Q: What is the target?

A: ResA, a bacterial thiol-disulfide oxidoreductase. The binder is a 63-residue miniprotein.

Target sequence: MVLSFGNIGNPFWTREVQFLEKLHQQYASKGVVIVAVALDADRQAVKAFVEKYKLTLPVTVDNEKLTGAELYRVTALPTTIFTDRAHKVTLRQIGFSKQHEKLFEQEIQKLAQ

Starting binder: SSSSSSEYAAIAALAEALFGPSDLTKEEKKKLIKYLEKKYESKNKDTKIISIDELREAKKEIS

Predicted structure:
């Protein structure tokens, strides 16, 4: 599973989510679940973000009790958590830029096996 | 499954990751999907914005 924590106002997270959308389309049939977790309070703004970027990957919010962010010790945004089928964290990536795309794809390929 | 119900399946997989596989079996995952479909009704493909706190409450309801 892949959990991408961020907010809709962050252009680095916007780029990451668009990249994860491509990987979602490639790997969803191979048992890899990719979820974008928005920490924004405004669900309508998050919904508009989903529509603007034509996202098909699941998007949730974690803005009230920060349950997901606390569980995975997310202290900076964006942060991406990769887990195996036993729900063990295999990669924690703080931040996102173009150089991380290869790292993400390689980890997702490994998790698809 | 249908296009709208697949979003609930992905949300249920998130619940499994958040709460642990021992606390969310395959049967409980199926119950969670049905509960979320009933509670949040998929009116549009983009109405699936569910908070993690709501997901925790849903897990309690099916337990």
């Amino acid at each position: 599973m892949v959990l991408s924590f961020g907010n809709i106002g962050n252009p680095f997270w916007t780029r990451e989510v668009q990249f994860l959308e491509k990987l979602h389309q490639q790997y969803a049939s191979k048992g890899v679940v990719i979820v974008a977790v928005a920490l924004d309070a405004d669900r309508q703004a998050v919904k508009a973000f989903v529509e603007k970027y034509k996202l098909t990957l699941p998007v949730t919010v974690d803005n009230e009790k920060l349950t997901g962010a606390e569980l995975y010790r997310v202290t900076a945004l964006p942060t991406t958590i990769f887990t195996d089928r036993a729900h063990k964290v295999t990669l924690r990536q703080i931040g996102f830029s173009k150089q991380h795309e290869k790292l993400f794809e390689q980890e997702i390929q490994k998790l698809a096996q | 499954s249908s296009s709208s119900s697949s979003e609930y399946a992905a949300i249920a997989a998130l619940a499994e990751a958040l709460f642990g596989p021992s606390d969310l079996t395959k049967e409980e995952k199926k119950k969670l999907i049905k509960y979320l479909e009933k509670k949040y009704e998929s009116k549009n493909k983009d109405t699936k914005i569910i908070s993690i706190d709501e997901l925790r409450e849903a897990k309690k309801e099916i337990s």

All structures and outcomes here are computed, with binding judged from predicted interfaces rather than measured.

Q: What is the site like?

A: Target Met1, Leu3, Val33, Val35 and Pro58 form a nonpolar patch facing the binder's first helix. The target's Val59–Val61 strand meets a binder loop and the third helix, with target Arg43, Lys47, Asp62 and Glu64 supplying charges nearby.

Q: The first trial makes A10Y, A17V, K45L and I52F in the binder. Ala10 touches target Pro58, Ala17 target Met1 and His87, and Ile52 target Val61, Asp62 and Thr67; Lys45 has no steady partner. True or false: predicted binding strengthens.

A: True, it improves, making this the best design so far. Tyr10 adds a hydrogen bond to target Val59's backbone. Val17 meets target Met1, Leu3 and Val35, and Phe52 lies against target Val37, Thr60, Asp62 and Gly68. Larger side chains probably fill the surface better, though no mutation is isolated.

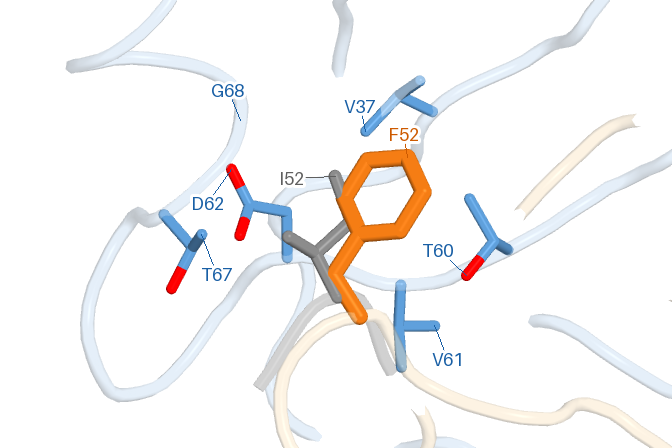
I52F by target Val37, Val61 and Gly68, with the old side chain gray, the new orange and target residues blue. Each close-up shows one of several predicted models, with close polar atoms joined by dashes; a bond that most other predictions lack is treated as absent in the text.

Q: Evaluate Y10Q, E16T, Y40L and I49T: better, worse or equivalent? Tyr10 holds target Pro58 and Val59, Glu16 touches target Met1, Tyr40 has no steady contact, and Ile49 nestles among target Val46, Lys47 and Val61.

A: A far worse binder in prediction, with no reliable placement. Losing both an aromatic ring and nonpolar bulk at the loop may explain it.

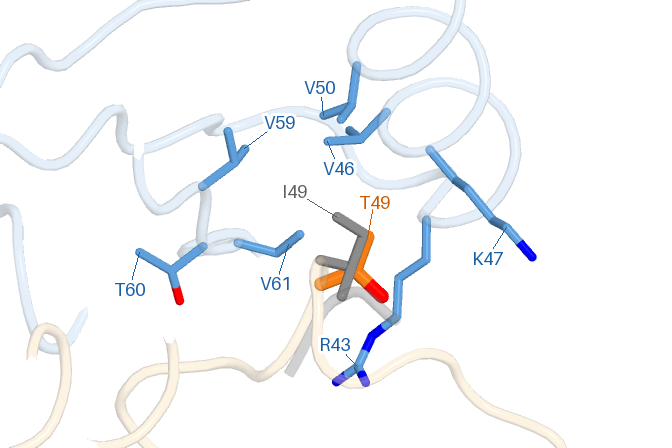
I49T by target Val46, Lys47 and Val61.

Q: Suppose someone swaps in E16Q, L18H, G20S and E54Q. Glu16 touches target Met1, Leu18 grazes target Leu71, Gly20 grazes target His87, and Glu54 pairs with target Arg43. An upgrade?

A: No, a large predicted downgrade, without a dependable complex. Neutral Gln54 cannot keep the salt bridge, which may contribute.

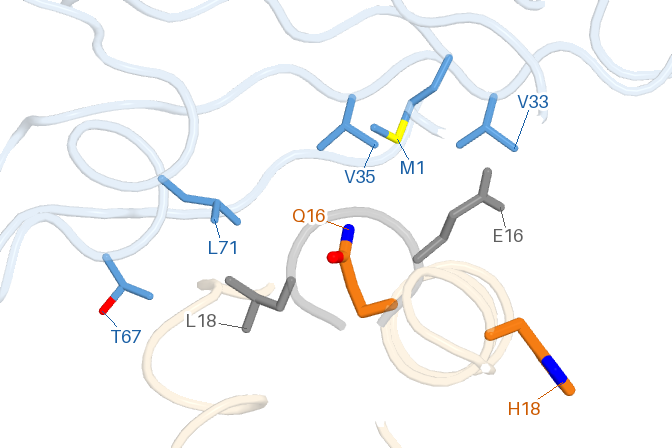
E16Q and L18H overlaid on the earlier pose, by target Met1 and Leu71.

Q: Does Y10K, E16D, V17P and I49T make a better binder? Tyr10, Glu16 and Val17 cover the target's nonpolar patch, and Ile49 its strand.

A: No, a far poorer one is predicted, and its position is uncertain. Proline probably disrupts the first helix, while two other nonpolar contacts are weakened.

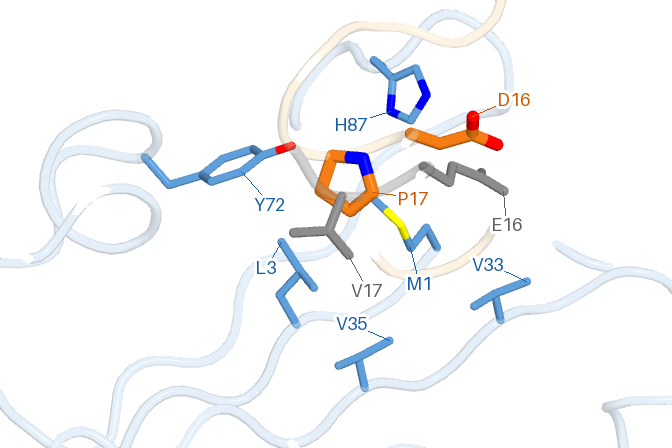
V17P and E16D by target Met1, Leu3 and Val35.

Q: Do E16N and K48Q push predicted affinity up or down? Glu16 rests on target Met1; Lys48 has no steady partner.

A: Neither direction, it seems, so they are not kept. Asn16 brushes target Met1, Tyr72 and His87, and Gln48 stays free. Both positions appear peripheral.

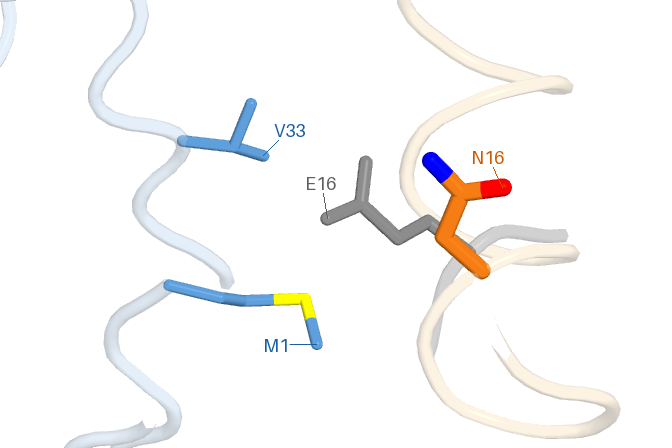
E16N by target Met1 and Val33.

Q: Would Y10W, E16V, P21H and S51Y change binding? The original residues touch target Pro58, Met1, His87 and Val61, respectively.

A: Yes, the variant is expected to bind far more weakly, and no trustworthy arrangement emerges. The bulky rings may crowd the interface, and tryptophan lacks Tyr10's hydroxyl.

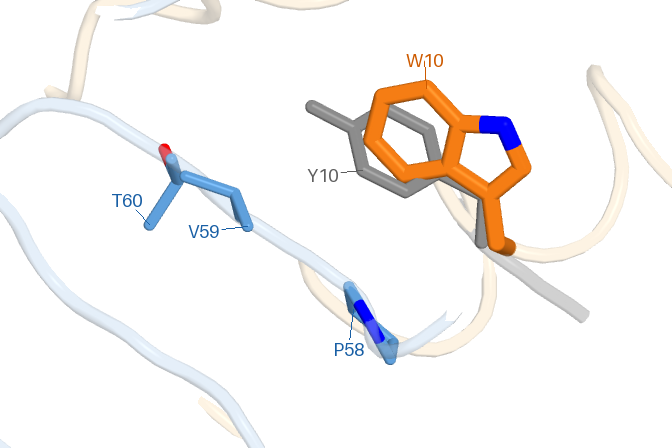
Y10W overlaid on the earlier pose, by target Pro58 and Val59.

Q: Next come I49E and R56E. Ile49 lies against target Val46 and Val59–Val61; Arg56 hydrogen-bonds to target Thr67, near target Lys65. True or false: predicted binding strengthens.

A: False; it gets far weaker, with no settled pose. A charge among the target's valines is probably costly, though the pair cannot be separated here.

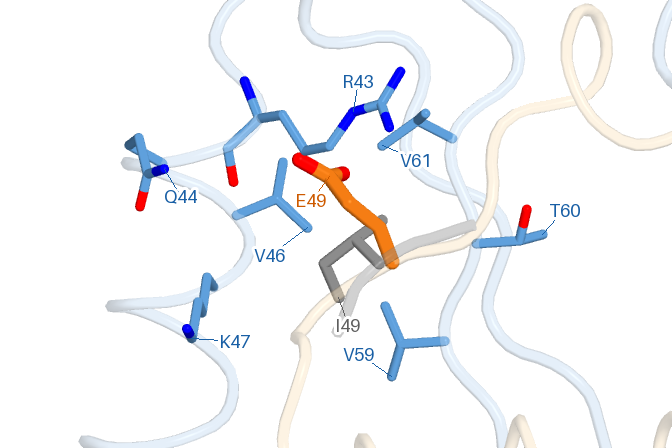
I49E overlaid on the earlier pose, by target Val46, Lys47 and Val61.

Q: How do Y10K, L14K, E16K and V17N rate? The originals touch target Pro58, Thr60, Met1 and Val35, respectively.

A: Far worse in prediction, with the binder not reliably docked. Three lysines and an asparagine likely leave this helix face too polar for the patch.

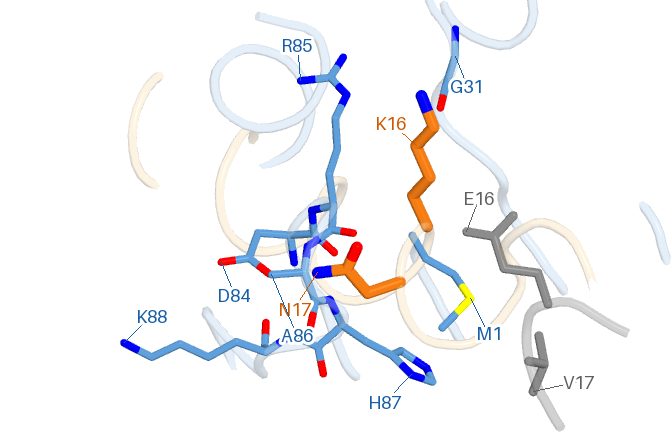
V17N and E16K overlaid on the earlier pose, by target Met1 and His87.

Q: Would Y10F, A13L, E16R and D53T be an upgrade? Tyr10 and Ala13 touch target Pro58, Glu16 target Met1, and Asp53 hydrogen-bonds to target Lys65 and Thr67.

A: No, a steep predicted downgrade, lacking a credible pose. Phenylalanine cannot make Tyr10's hydrogen bond and Leu13 may be too big, but the cause is unresolved.

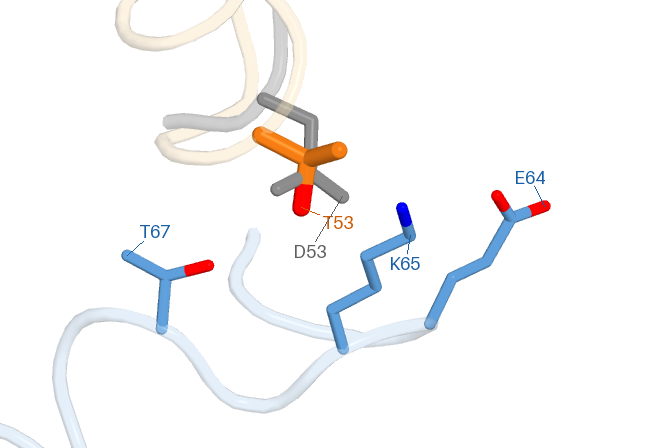
D53T by target Glu64, Lys65 and Thr67.

Q: Is the version with S2L, L14G, E16N and T47P the better binder? Ser2 has no steady contact, Leu14 touches target Thr60, Glu16 target Met1, and Thr47 grazes target Lys47.

A: No, it is predicted to be much poorer and cannot be placed with confidence. Asn16 is tolerated earlier, so suspicion falls on helix-weakening Gly14 or rigid Pro47.

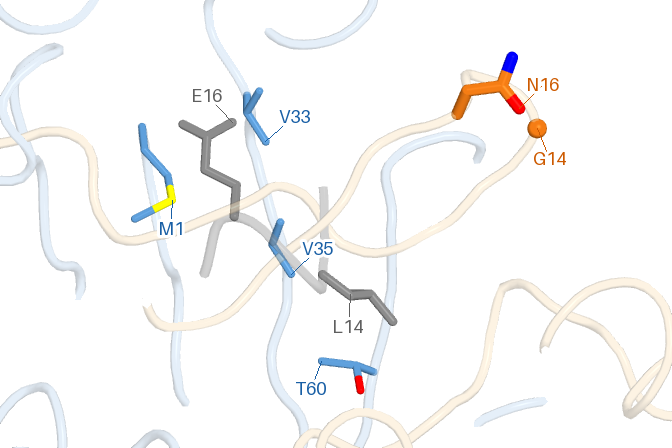
L14G and E16N overlaid on the earlier pose, by target Met1 and Thr60.

Q: Which way do Y10H, A13V, L18W and Y40F move affinity? Tyr10 and Ala13 share target Pro58, Leu18 skims target Thr67 and Leu71, and Tyr40 has no steady partner.

A: Far down, the prediction says. Trp18 settles against target Thr67 and Leu71, and His10 and Val13 still touch target Pro58. However, hydrogen bonds to target Val59, Tyr72 and Thr67 disappear, perhaps outweighing the added packing.

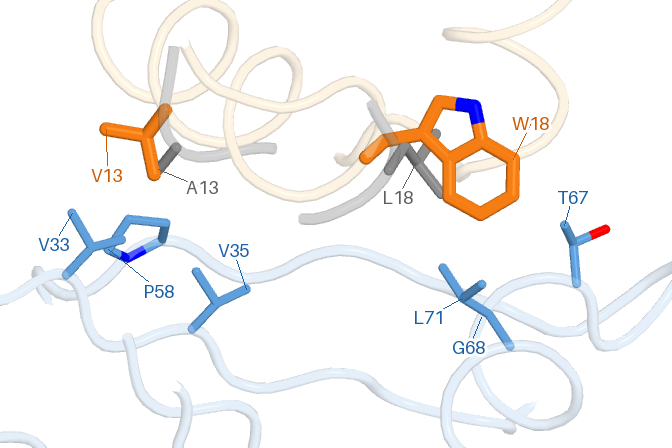
L18W and A13V by target Pro58, Thr67 and Leu71.

Q: Would L14Q, V17E, I49A and E54F bind any differently? Leu14 touches target Thr60, Val17 the nonpolar patch, Ile49 the strand, and Glu54 target Arg43.

A: Yes, far more weakly in prediction, with no convincing complex. Three hydrophobic contacts and a salt bridge are compromised together, so any could matter.

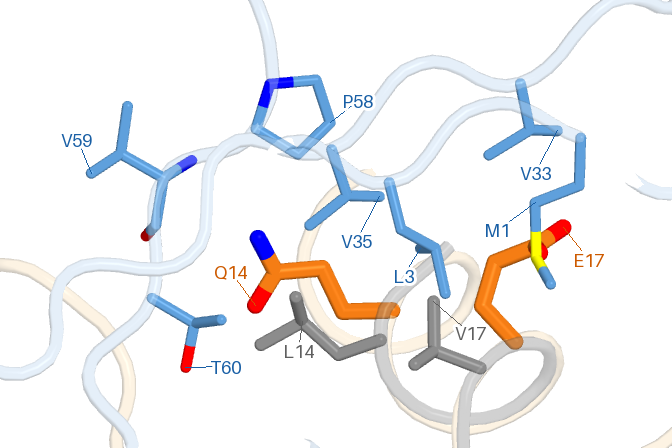
V17E and L14Q overlaid on the earlier pose, by target Leu3, Val35 and Thr60.

Q: Take S3A and E16D. Ser3 has no steady contact, and Glu16 rests on target Met1. True or false: predicted binding strengthens.

A: True, it plainly improves, and this becomes the best design so far. Ala3 stays free and Asp16 only skims target Met1 and His87. Leu14 gains target Val35, Pro21 gains target Met1, and Val17's backbone hydrogen-bonds to target His87. The shorter acid may let the helix sit closer.

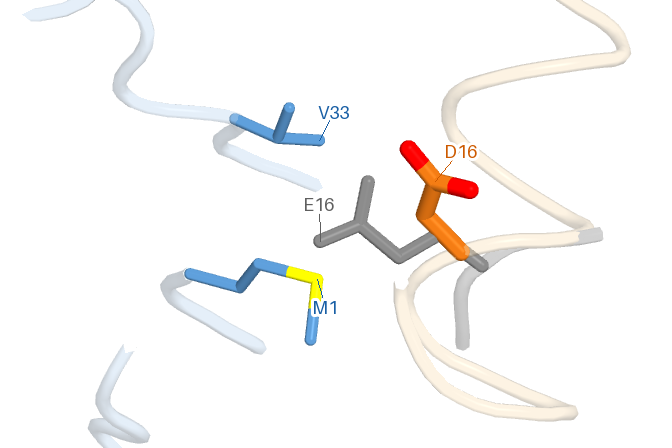
E16D by target Met1 and Val33.

Q: Evaluate D16N and K48Q, where Asp16 skims target Met1 and His87 and Lys48 has no steady partner.

A: A worse binder, as predicted here. Asn16 grazes target His87 and Gln48 target Arg43, while those three newly gained contacts vanish. That hints that Asp16's charge matters as well as its length.

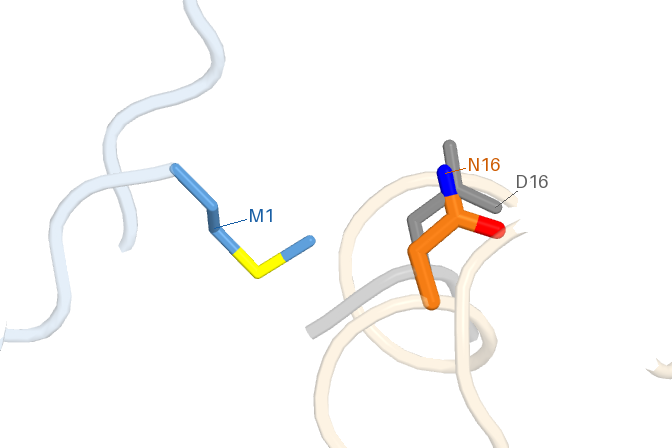
D16N by target Met1.

Q: Suppose L14M, D16E, I49T and D53E go in. Leu14 touches target Val35 and Thr60, Asp16 skims target Met1, Ile49 lies along the strand, and Asp53 bonds to target Lys65 and Thr67. An upgrade?

A: No, a large predicted downgrade, with uncertain docking. The other changes are conservative, which points toward smaller, more polar Thr49 without isolating it.

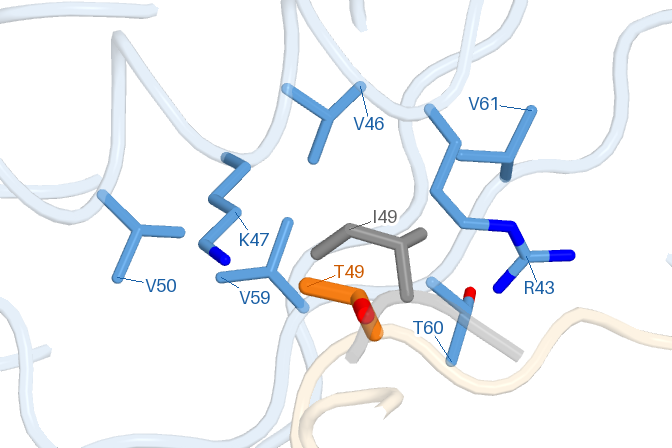
I49T by target Val46, Val59 and Val61.

Q: Do S6R, K48Q, E54D and R56E give a better binder? Ser6 and Lys48 lack steady contacts, Glu54 pairs with target Arg43, and Arg56 bonds to target Thr67 near target Lys65.

A: Yes, better in prediction, and all four join the best design so far. Asp54 keeps the salt bridge, Glu56 hydrogen-bonds to target Asn63, Gln48 grazes target Lys47, and Arg6 stays free. Removing positive charge near the target's lysines may help. Glu56's presence here also suggests Glu49 causes the earlier pair's decline.

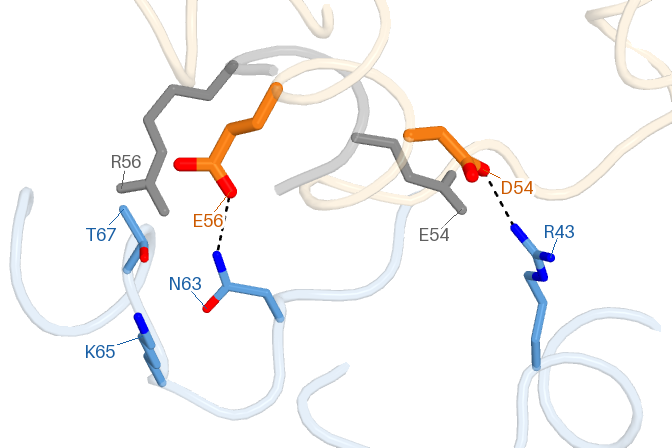
R56E and E54D by target Arg43, Asn63 and Lys65.

Q: Do I49P, S51D, D53H and E56K send affinity up or down? Ile49 touches target Arg43, Val46 and Lys47, Ser51 brushes the strand, and Asp53 and Glu56 contact target Asn63.

A: Down, in the prediction. Pro49 retains the backbone bond to target Arg43 and much of the packing, while Asp51 and His53 make only light contact. Lys56 rests on target Leu66. Losing the bond to target Asn63, and Phe52's contact with target Val37, may explain the decline.

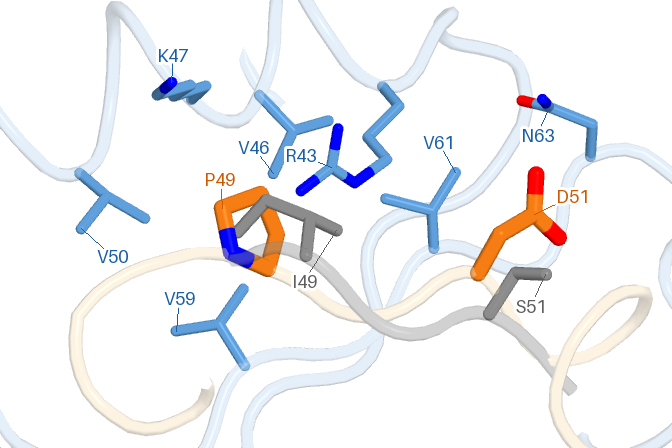
I49P and S51D by target Arg43, Val46 and Val61.

Q: Would D16K and S51E change binding? Asp16 touches target Met1, and Ser51 brushes target Arg43, Thr60 and Val61.

A: Yes, it is predicted to be far weaker. Lys16 still touches target Met1 and Glu51 forms a salt bridge with target Arg43. But Val17 loses target Met1, Tyr40 its hydrogen bond to target Arg43, and Asp53 target Asn63. Either longer side chain may displace established contacts.

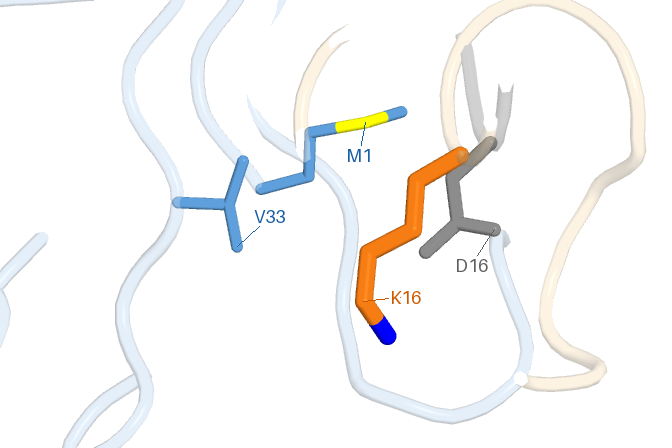
D16K by target Met1 and Val33.

Q: Which design is best overall?

A: The one carrying S3A, S6R, A10Y, E16D, A17V, K45L, K48Q, I52F, E54D and R56E. It is predicted to bind far better than the start, with a confidently modelled interface.

Final binder: SSASSREYAYIAALADVLFGPSDLTKEEKKKLIKYLEKKYESKNLDTQIISFDDLEEAKKEIS

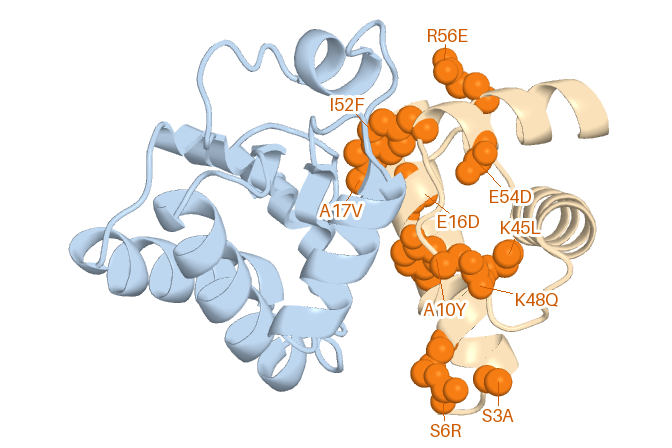
The final complex, target pale blue and binder pale orange, with changed side chains as orange spheres.

Q: What does this target want from a binder?

A: The predictions favor two hydrophobic contact regions with polar edges. On the binder's first helix, Tyr10 offers a ring to target Pro58 and a hydrogen bond to target Val59, Leu14 covers target Thr60, and compact Val17 fits target Met1, Leu3 and Val35. Short, acidic Asp16 suits the rim.

Further along, the binder's Ile49 supplies nonpolar bulk by target Val46, while aromatic Phe52 reaches target Val37 and bonds through its backbone to target Val61. Acidic binder residues at 54 and 56 engage target Arg43 and Asn63.

The predictions disfavor variants that replace Tyr10 or Ile49, put polar residues at 14 or 17, insert proline or glycine into the first helix, or place positive charge at 16. These mutations all come in groups, so each individual preference remains an inference.